Biochemist: This site mixes exposed aromatic rings, charges of both signs and a loop rich in glycine and aspartate. How does a small protein cover such a surface while satisfying the polar groups it buries? The target is a GIY-YIG nuclease family protein from Streptomycetaceae: MVESEQADGAGGRLYAYRVRGAGRSGVVLWVGGRGDDLDRVVSVGEGGRRRVPVFVTGRQARVFAGRRGWRLAASEVGALELVRVERWLADPVRRRVPAGVVLEAWNFFEDLARGLGEGHRLLRQGAVHDGAYEKLFAGECDEWTPDERCAVRELLTAGVELWESAS

The starting design is a 74-residue minibinder: MTDEVLEAIERFDYTETFRLLRELRAQGADMATLKRLYNALIRIFDAGRGHGIQDEFSKKFVRDKFFEAISEAA

Computed backbone of the complex, before any changes:
Amino acid sequence: MVESEQADGAGGRLYAYRVRGAGRSGVVLWVGGRGDDLDRVVSVGEGGRRRVPVFVTGRQARVFAGRRGWRLAASEVGALELVRVERWLADPVRRRVPAGVVLEAWNFFEDLARGLGEGHRLLRQGAVHDGAYEKLFAGECDEWTPDERCAVRELLTAGVELWESAS
Amino acid sequence: MTDEVLEAIERFDYTETFRLLRELRAQGADMATLKRLYNALIRIFDAGRGHGIQDEFSKKFVRDKFFEAISEAA
């Protein structure tokens, strides 16, 4: 399969994107795709396995990109407050769904999986996920069926695990 | 036209972004396109001091305006 030379100007603009999770926090390089190119998190190949570079600061991300001839578009973007999703996953009965952050995290996990070339695993979504996503996007997550709620929790749990293992 | 909305987002042109978004939705933009634009809006508009979208309160405002725009065109 094609190795990723993500983060050049060929398919979009490169940003330093901040993610704040309980087990892993940092800045990643995110490509905002153009045309038919979808958004993705930058990954690099090391020993035949892809991983996501994670930086403490946007400046460090810029230095990393510069060494590779990649130019960051502007300032650091984000943050994704992933910790709020993690808190909900830990006690979903008693906590209200943090709908906006859940939507952001879901989208981030898709970009992450796509960047790592593992999109089939996380993006393996069916009609139940589609229904849940539409309700979430429309601000109607209170109307999730039990199956929809379970599907979202499983996907976000897998996404957090992917995020924590990818670096 | 999707690229035009993305460019407005990247310039932090708030007024133009929502104007174009309404037009794009009225033209029948699908959920996949709206998802992509929402991602860009929330991630990029939250960038940088001086653009007015710096915290969760500001993100909520932007989310509400996005939902308003796509709902009015439906």
């Amino acid at each position: 399969m094609v190795e990723s030379e993500q983060a050049d100007g060929a398919g979009g603009r490169l940003y330093a994107y901040r993610v704040r999770g309980a087990g892993r926090s940092g800045v990643v390089l995110w490509v905002g795709g153009r045309g038919d190119d979808l958004d993705r998190v930058v990954s690099v190949g090391e020993g035949g396995r892809r991983r996501v570079p994670v930086f403490v600061t946007g400046r460090q991300a810029r230095v990393f990109a510069g060494r590779r001839g990649w130019r960051l578009a502007a300032s650091e973007v984000g943050a994704l407050e992933l910790v709020r999703v993690e808190r909900w996953l830990a006690d979903p009965v008693r906590r209200r769904v943090p709908a906006g952050v859940v939507l952001e995290a879901w989208n981030f996990f898709e970009d992450l999986a796509r960047g790592l070339g593992e999109g089939h695993r996380l993006l393996r979504q069916g009609a139940v996920h589609d229904g849940a996503y539409e309700k979430l996007f429309a601000g109607e997550c209170d109307e999730w069926t039990p199956d929809e709620r379970c599907a979202v929790r499983e996907l976000l749990t897998a996404g957090v695990e992917l995020w924590e293992s990818a670096s | 036209m999707t690229d035009e909305v993305l460019e407005a987002i990247e310039r932090f042109d708030y007024t133009e972004t929502f104007r174009l978004l309404r037009e794009l939705r009225a033209q029948g933009a699908d959920m996949a396109t709206l998802k992509r634009l929402y991602n860009a809006l929330i991630r990029i508009f939250d960038a940088g001091r001086g653009h007015g979208i710096q915290d969760e309160f500001s993100k909520k405002f932007v989310r509400d305006k996005f939902f308003e725009a796509i709902s009015e065109a439906a």

Structural biologist: Every structure and binding effect here is computed, not measured. The binder's first helix lies by the target's Arg13 and Arg34, its third runs from target Phe137 to Tyr15, and its fourth meets target Glu104 and Phe137. Each step changes the incumbent, the best design so far.

Biochemist: What does D3T/M31F do?

Structural biologist: It is predicted to bind far more weakly, so the start stays. Binder Asp3 hydrogen-bonds to the target's Gly35 backbone, and binder Met31 rests against target Phe137. The variant has no reliable placement, so I can't tell which swap is responsible.

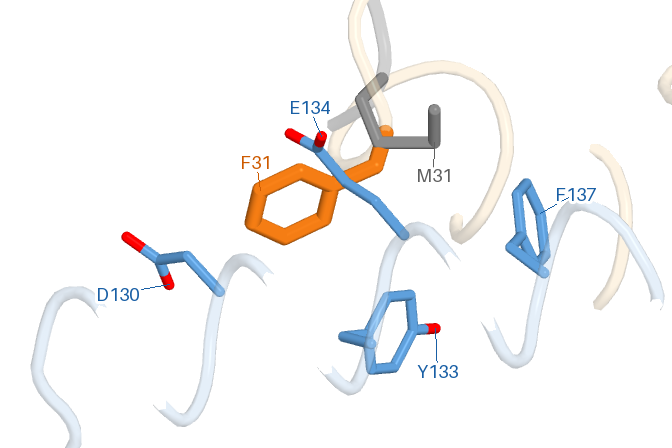
M31F near target Tyr133 and Phe137, with the old side chain gray, the new one orange and target residues blue. Each close-up shows one of several predicted models, with close polar atoms joined by dashes; some don't hold up in repeat predictions, and the text doesn't count them.

Biochemist: And L6A/K59S?

Structural biologist: A large predicted loss, with no dependable model of the complex. Binder Leu6 only grazes the target, but Lys59 bonds to the target's Glu104 and Ala79 backbone. Serine lacks lysine's reach and charge, which may be the greater cost.

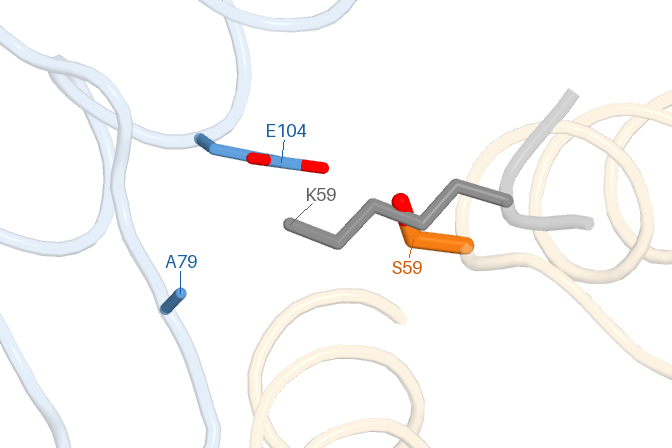
K59S beside target Ala79 and Glu104.

Biochemist: What about T2V/R36K?

Structural biologist: That is predicted to bind more tightly and becomes the incumbent. Binder Val2 settles against target Gly35, where threonine makes no lasting contact. Binder Lys36 keeps arginine's hydrogen bonds to the backbone of target Gly33, Gly35 and Asp37. The binder also shifts, bringing its Met31 against target Tyr133 and Glu134, while its Arg43 releases target Asp111. Closer packing may explain the gain, but neither swap is isolated.

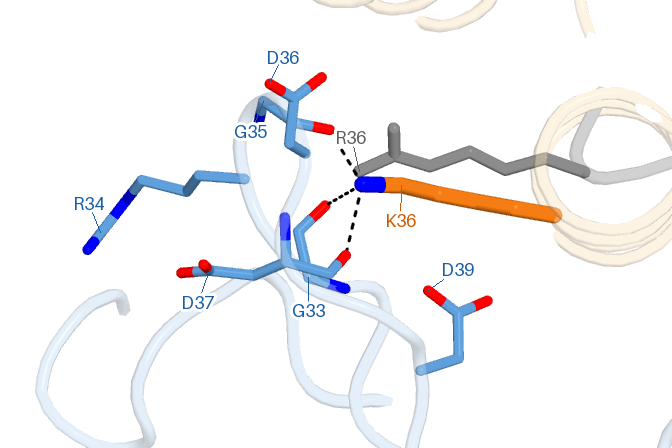
R36K at the target loop containing Gly33, Gly35 and Asp37.

Biochemist: How does E10R/K35Y fare?

Structural biologist: It is a much poorer predicted binder, and its position is uncertain. In the incumbent, Glu10 forms a salt bridge with target Arg13, and Lys35 with target Glu110. These swaps remove both pairings and probably set one arginine against another.

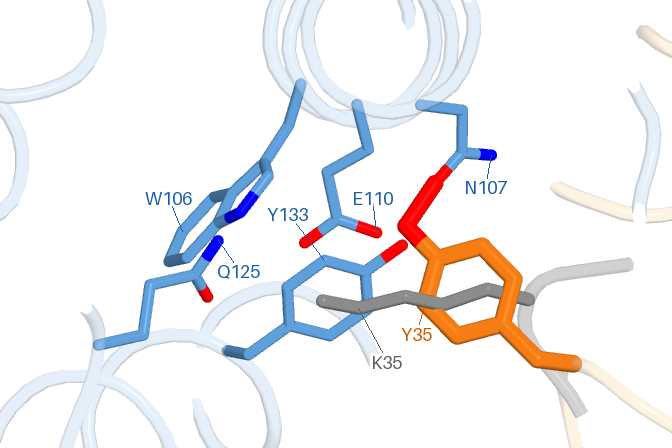
K35Y among target Trp106, Glu110 and Tyr133.

Biochemist: What happens with Y38L/R49W?

Structural biologist: It is predicted to bind worse. Binder Tyr38 spans target Leu103 and Phe137, whereas the smaller leucine reaches only Phe137. Binder Trp49 loses arginine's contact with target Glu76. Reduced packing is a plausible cause, although the binder moves and trades other contacts too.

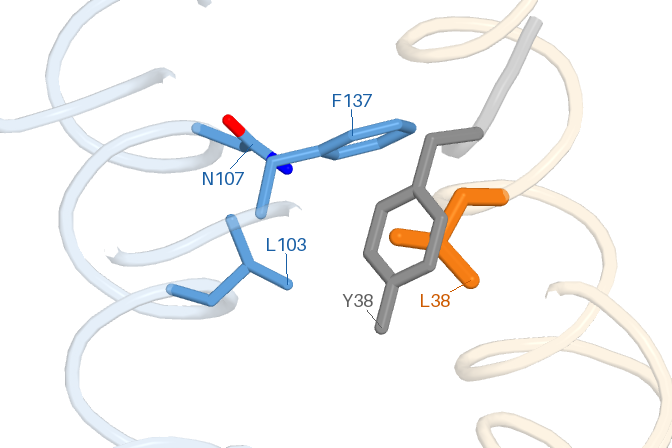
Y38L beside target Leu103, Asn107 and Phe137.

Biochemist: And E10Q/K35L?

Structural biologist: This is expected to be a far weaker binder, with no trustworthy arrangement on the target. No charge is reversed here, yet neither new side chain can form a salt bridge with target Arg13 or Glu110. That suggests at least one of those pairings matters in itself.

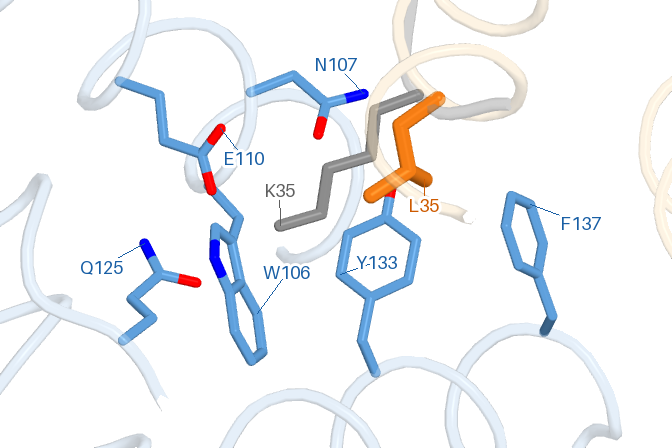
K35L, overlaid on the earlier design's pose, near target Glu110 and Tyr133.

Biochemist: What does D3N/E7D give?

Structural biologist: A predicted gain, and both swaps carry forward. Binder Asn3 retains the hydrogen bond to target Gly35 and adds contact with target Arg34. Binder Asp7 forms a salt bridge with that arginine, while the longer glutamate has no regular partner. Engaging Arg34 probably helps, through either swap or both.

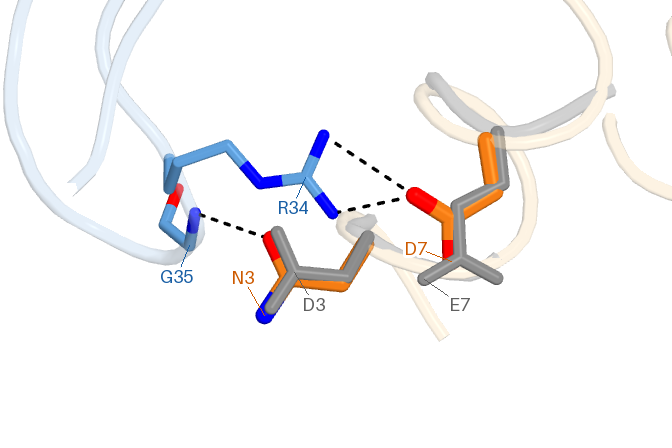
D3N and E7D beside target Arg34 and Gly35.

Biochemist: How about D46E/F67Y?

Structural biologist: It is a poorer predicted binder. Binder Asp46 hydrogen-bonds to target Tyr17, despite sitting near the like charge of target Glu104. Glutamate gives up that bond and lies against target Gly78, and binder Lys35 loses a hydrogen bond to target Gln125. Binder Tyr67 keeps phenylalanine's contacts, so I suspect the longer acid, without proof.

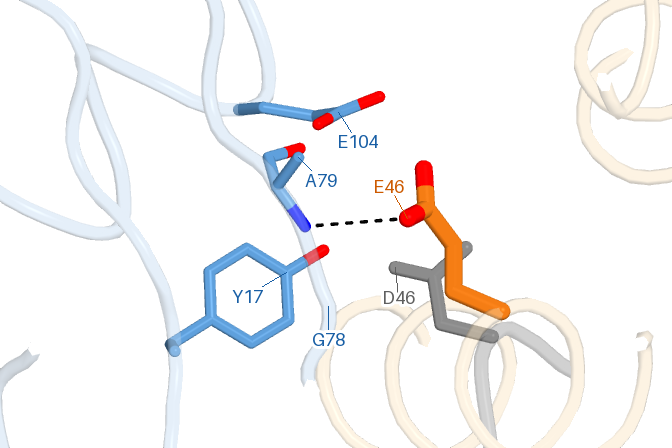
D46E among target Tyr17, Gly78 and Glu104.

Biochemist: What comes of K36A/H51Q?

Structural biologist: Predicted binding is much weaker, and the binder can't be placed with confidence. Alanine has no side-chain donor for the target's Gly33, Gly35 and Asp37 backbone. Binder His51 also hydrogen-bonds to target Glu76 in the incumbent, so either swap could contribute.

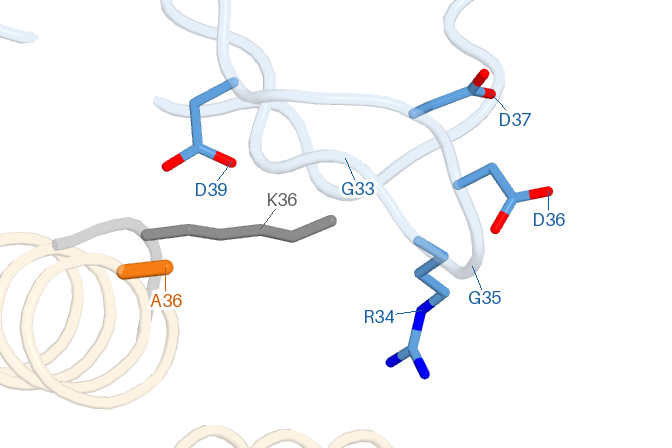
K36A by target Gly33, Gly35 and Asp37.

Biochemist: And Y38K/K59L?

Structural biologist: That step brings a large predicted loss and no credible complex. Judging from the incumbent, binder Lys38 would put a charge against the target's hydrophobic Leu103 and Phe137, while binder Leu59 would offer only hydrocarbon to target Glu104. Both look chemically mismatched.

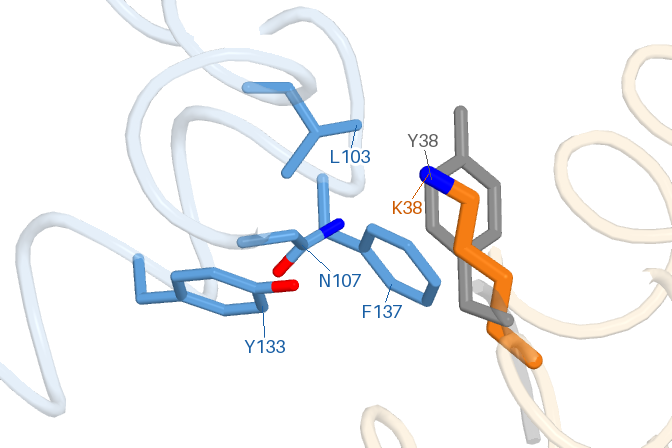
Y38K near target Leu103, Tyr133 and Phe137.

Biochemist: What about E10A/I44F?

Structural biologist: It is predicted to bind far worse. Binder Ala10 loses the salt bridges to target Arg13 and Arg34, while binder Phe44 still touches target Tyr15, as isoleucine does. Arginine, glutamine and alanine at binder position 10 all accompany large losses, which points to the acid, though each comes with another swap.

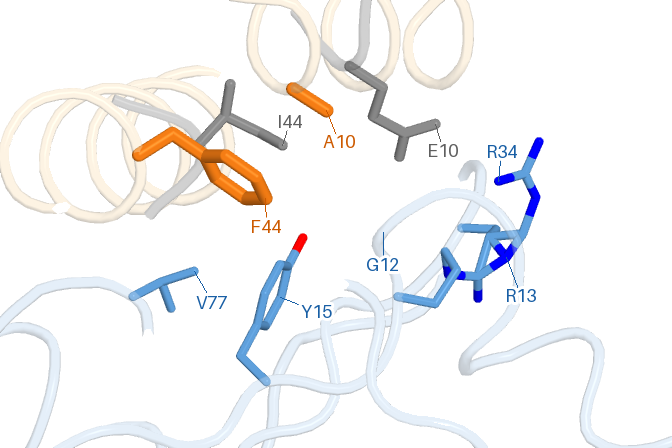
E10A and I44F with target Arg13, Tyr15 and Arg34.

Biochemist: How does K36D/F67Y do?

Structural biologist: It is a far poorer predicted binder, with no settled position. Aspartate at binder position 36 can't donate lysine's hydrogen bonds, and would probably be repelled by target Asp37 and Asp39. F67Y also appears in the milder loss alongside D46E, making K36D the likelier culprit.

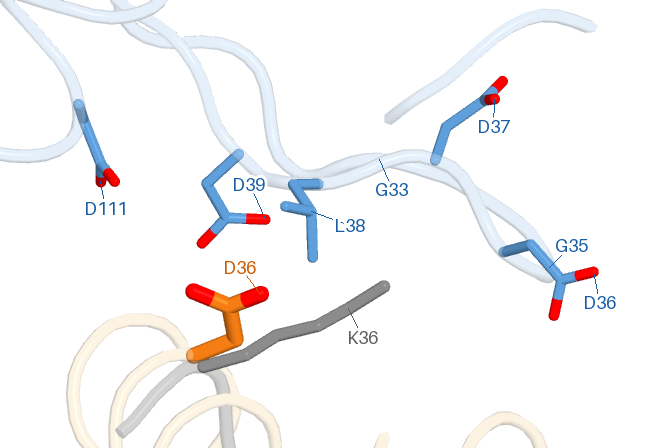
K36D among target Asp36, Asp37, Asp39 and Asp111.

Biochemist: And D7N/N39S?

Structural biologist: This is expected to be a stronger binder, and it takes over as incumbent. Binder Asn7 holds target Arg34 with a hydrogen bond in place of a salt bridge. Binder Ser39 still touches target Asn107 but gives up hydrogen bonds to it and to target Asp111, plus contact with target Trp30. The contacts don't explain this gain.

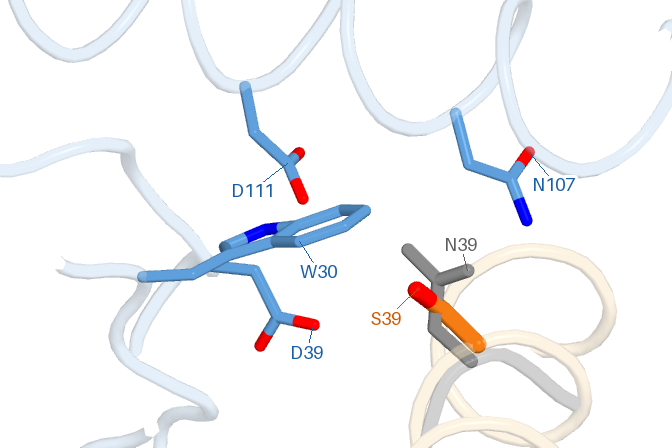
N39S near target Trp30, Asn107 and Asp111.

Biochemist: What follows from S39N/G50D?

Structural biologist: A large predicted loss, even though the binder's restored Asn39 hydrogen-bonds to target Asp39 and Asp111. Binder Gly50 lies in a loop just within reach of target Glu76, and aspartate finds no stable partner there. Earlier incumbents tolerate Asn39, so lost glycine flexibility or added negative charge may matter. Binder Glu10 also loses its bridge to target Arg34.

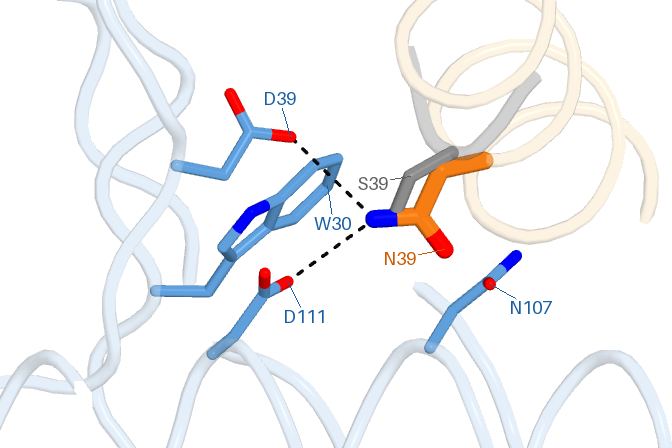
S39N beside target Asp39, Asn107 and Asp111.

Biochemist: How about L6E/F66I?

Structural biologist: It is predicted to bind much more weakly. Binder Leu6 leans on target Arg34 in this incumbent. Glutamate instead hydrogen-bonds to the target's Gly35 backbone, and binder Asn7 lets go of Arg34 too. Binder Ile66 still meets target Phe137, but without an aromatic ring. Either change might be costly.

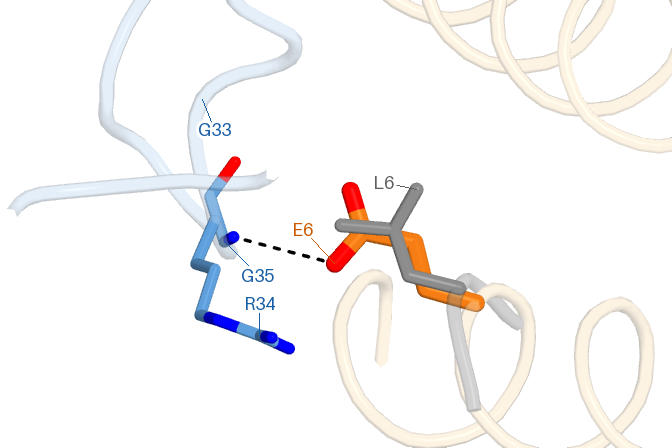
L6E by target Gly33, Arg34 and Gly35.

Biochemist: What does V2R/M31N do?

Structural biologist: It is expected to be a much weaker binder. Binder Arg2 gains a salt bridge to target Asp36, and binder Asn31 a hydrogen bond to the target's Asp130 backbone. However, the binder's Asn3, Leu6 and Asn7 lose their holds on target Gly35 and Arg34. The new polar bonds apparently can't offset that disruption, the removal of methionine's hydrophobic side chain, or both.

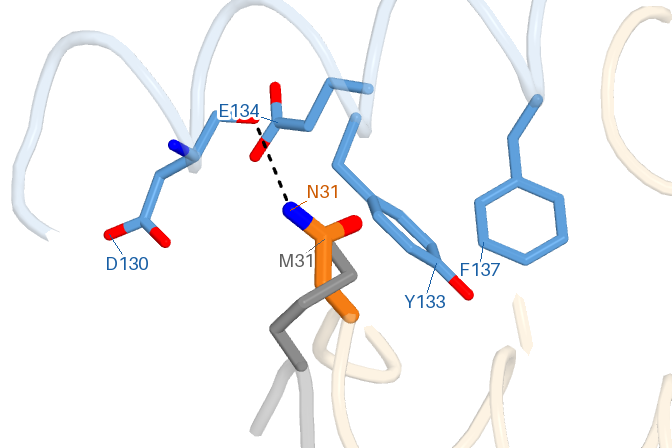
M31N among target Asp130, Tyr133 and Glu134.

Biochemist: And V2I/R43G?

Structural biologist: The predicted loss is large, and the complex is uncertain. Binder Arg43 lies against target Tyr15, Tyr17 and Trp30 and pairs with target Asp39. Glycine removes that entire side chain and tends to destabilize helices, so it seems a likelier cause than the conservative V2I.

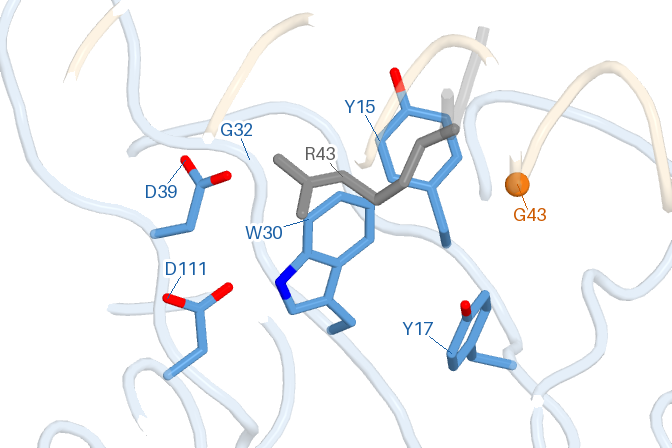
R43G near target Tyr15, Tyr17, Trp30 and Asp39.

Biochemist: Which design is best overall?

Structural biologist: The one carrying T2V/D3N/E7N/R36K/N39S. It is predicted to bind far more tightly than the start, with a confidently modelled interface: MVNEVLNAIERFDYTETFRLLRELRAQGADMATLKKLYSALIRIFDAGRGHGIQDEFSKKFVRDKFFEAISEAA

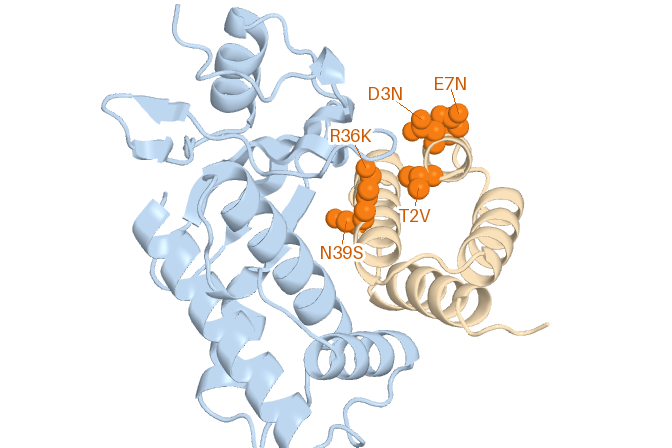
The whole final complex, with the target pale blue, the binder pale orange and side chains that differ from the start as orange spheres.

Biochemist: So what does this target want from a binder?

Structural biologist: The swaps come in pairs, so individual preferences are inferences. On the binder's first helix, the predictions favor valine at 2, leucine at 6 and asparagines at 3 and 7 against target Arg34 and Gly35, with an acid at 10 for target Arg13 and Arg34.

They favor positive side chains at binder positions 35, 36 and 59, facing the target's Glu110, loop backbone and Glu104 respectively. Binder Arg43 suits the aromatic cluster around target Tyr17, supported by a small serine at binder position 39 and a short acid at 46. Binder Tyr38, Phe66 and Phe67 supply rings around target Phe137, with binder Met31 adding hydrophobic contact nearby.

The predictions disfavor neutralizing or reversing those charges, shrinking those rings to aliphatic side chains, and adding polar bonds at the expense of the fit around target Arg34.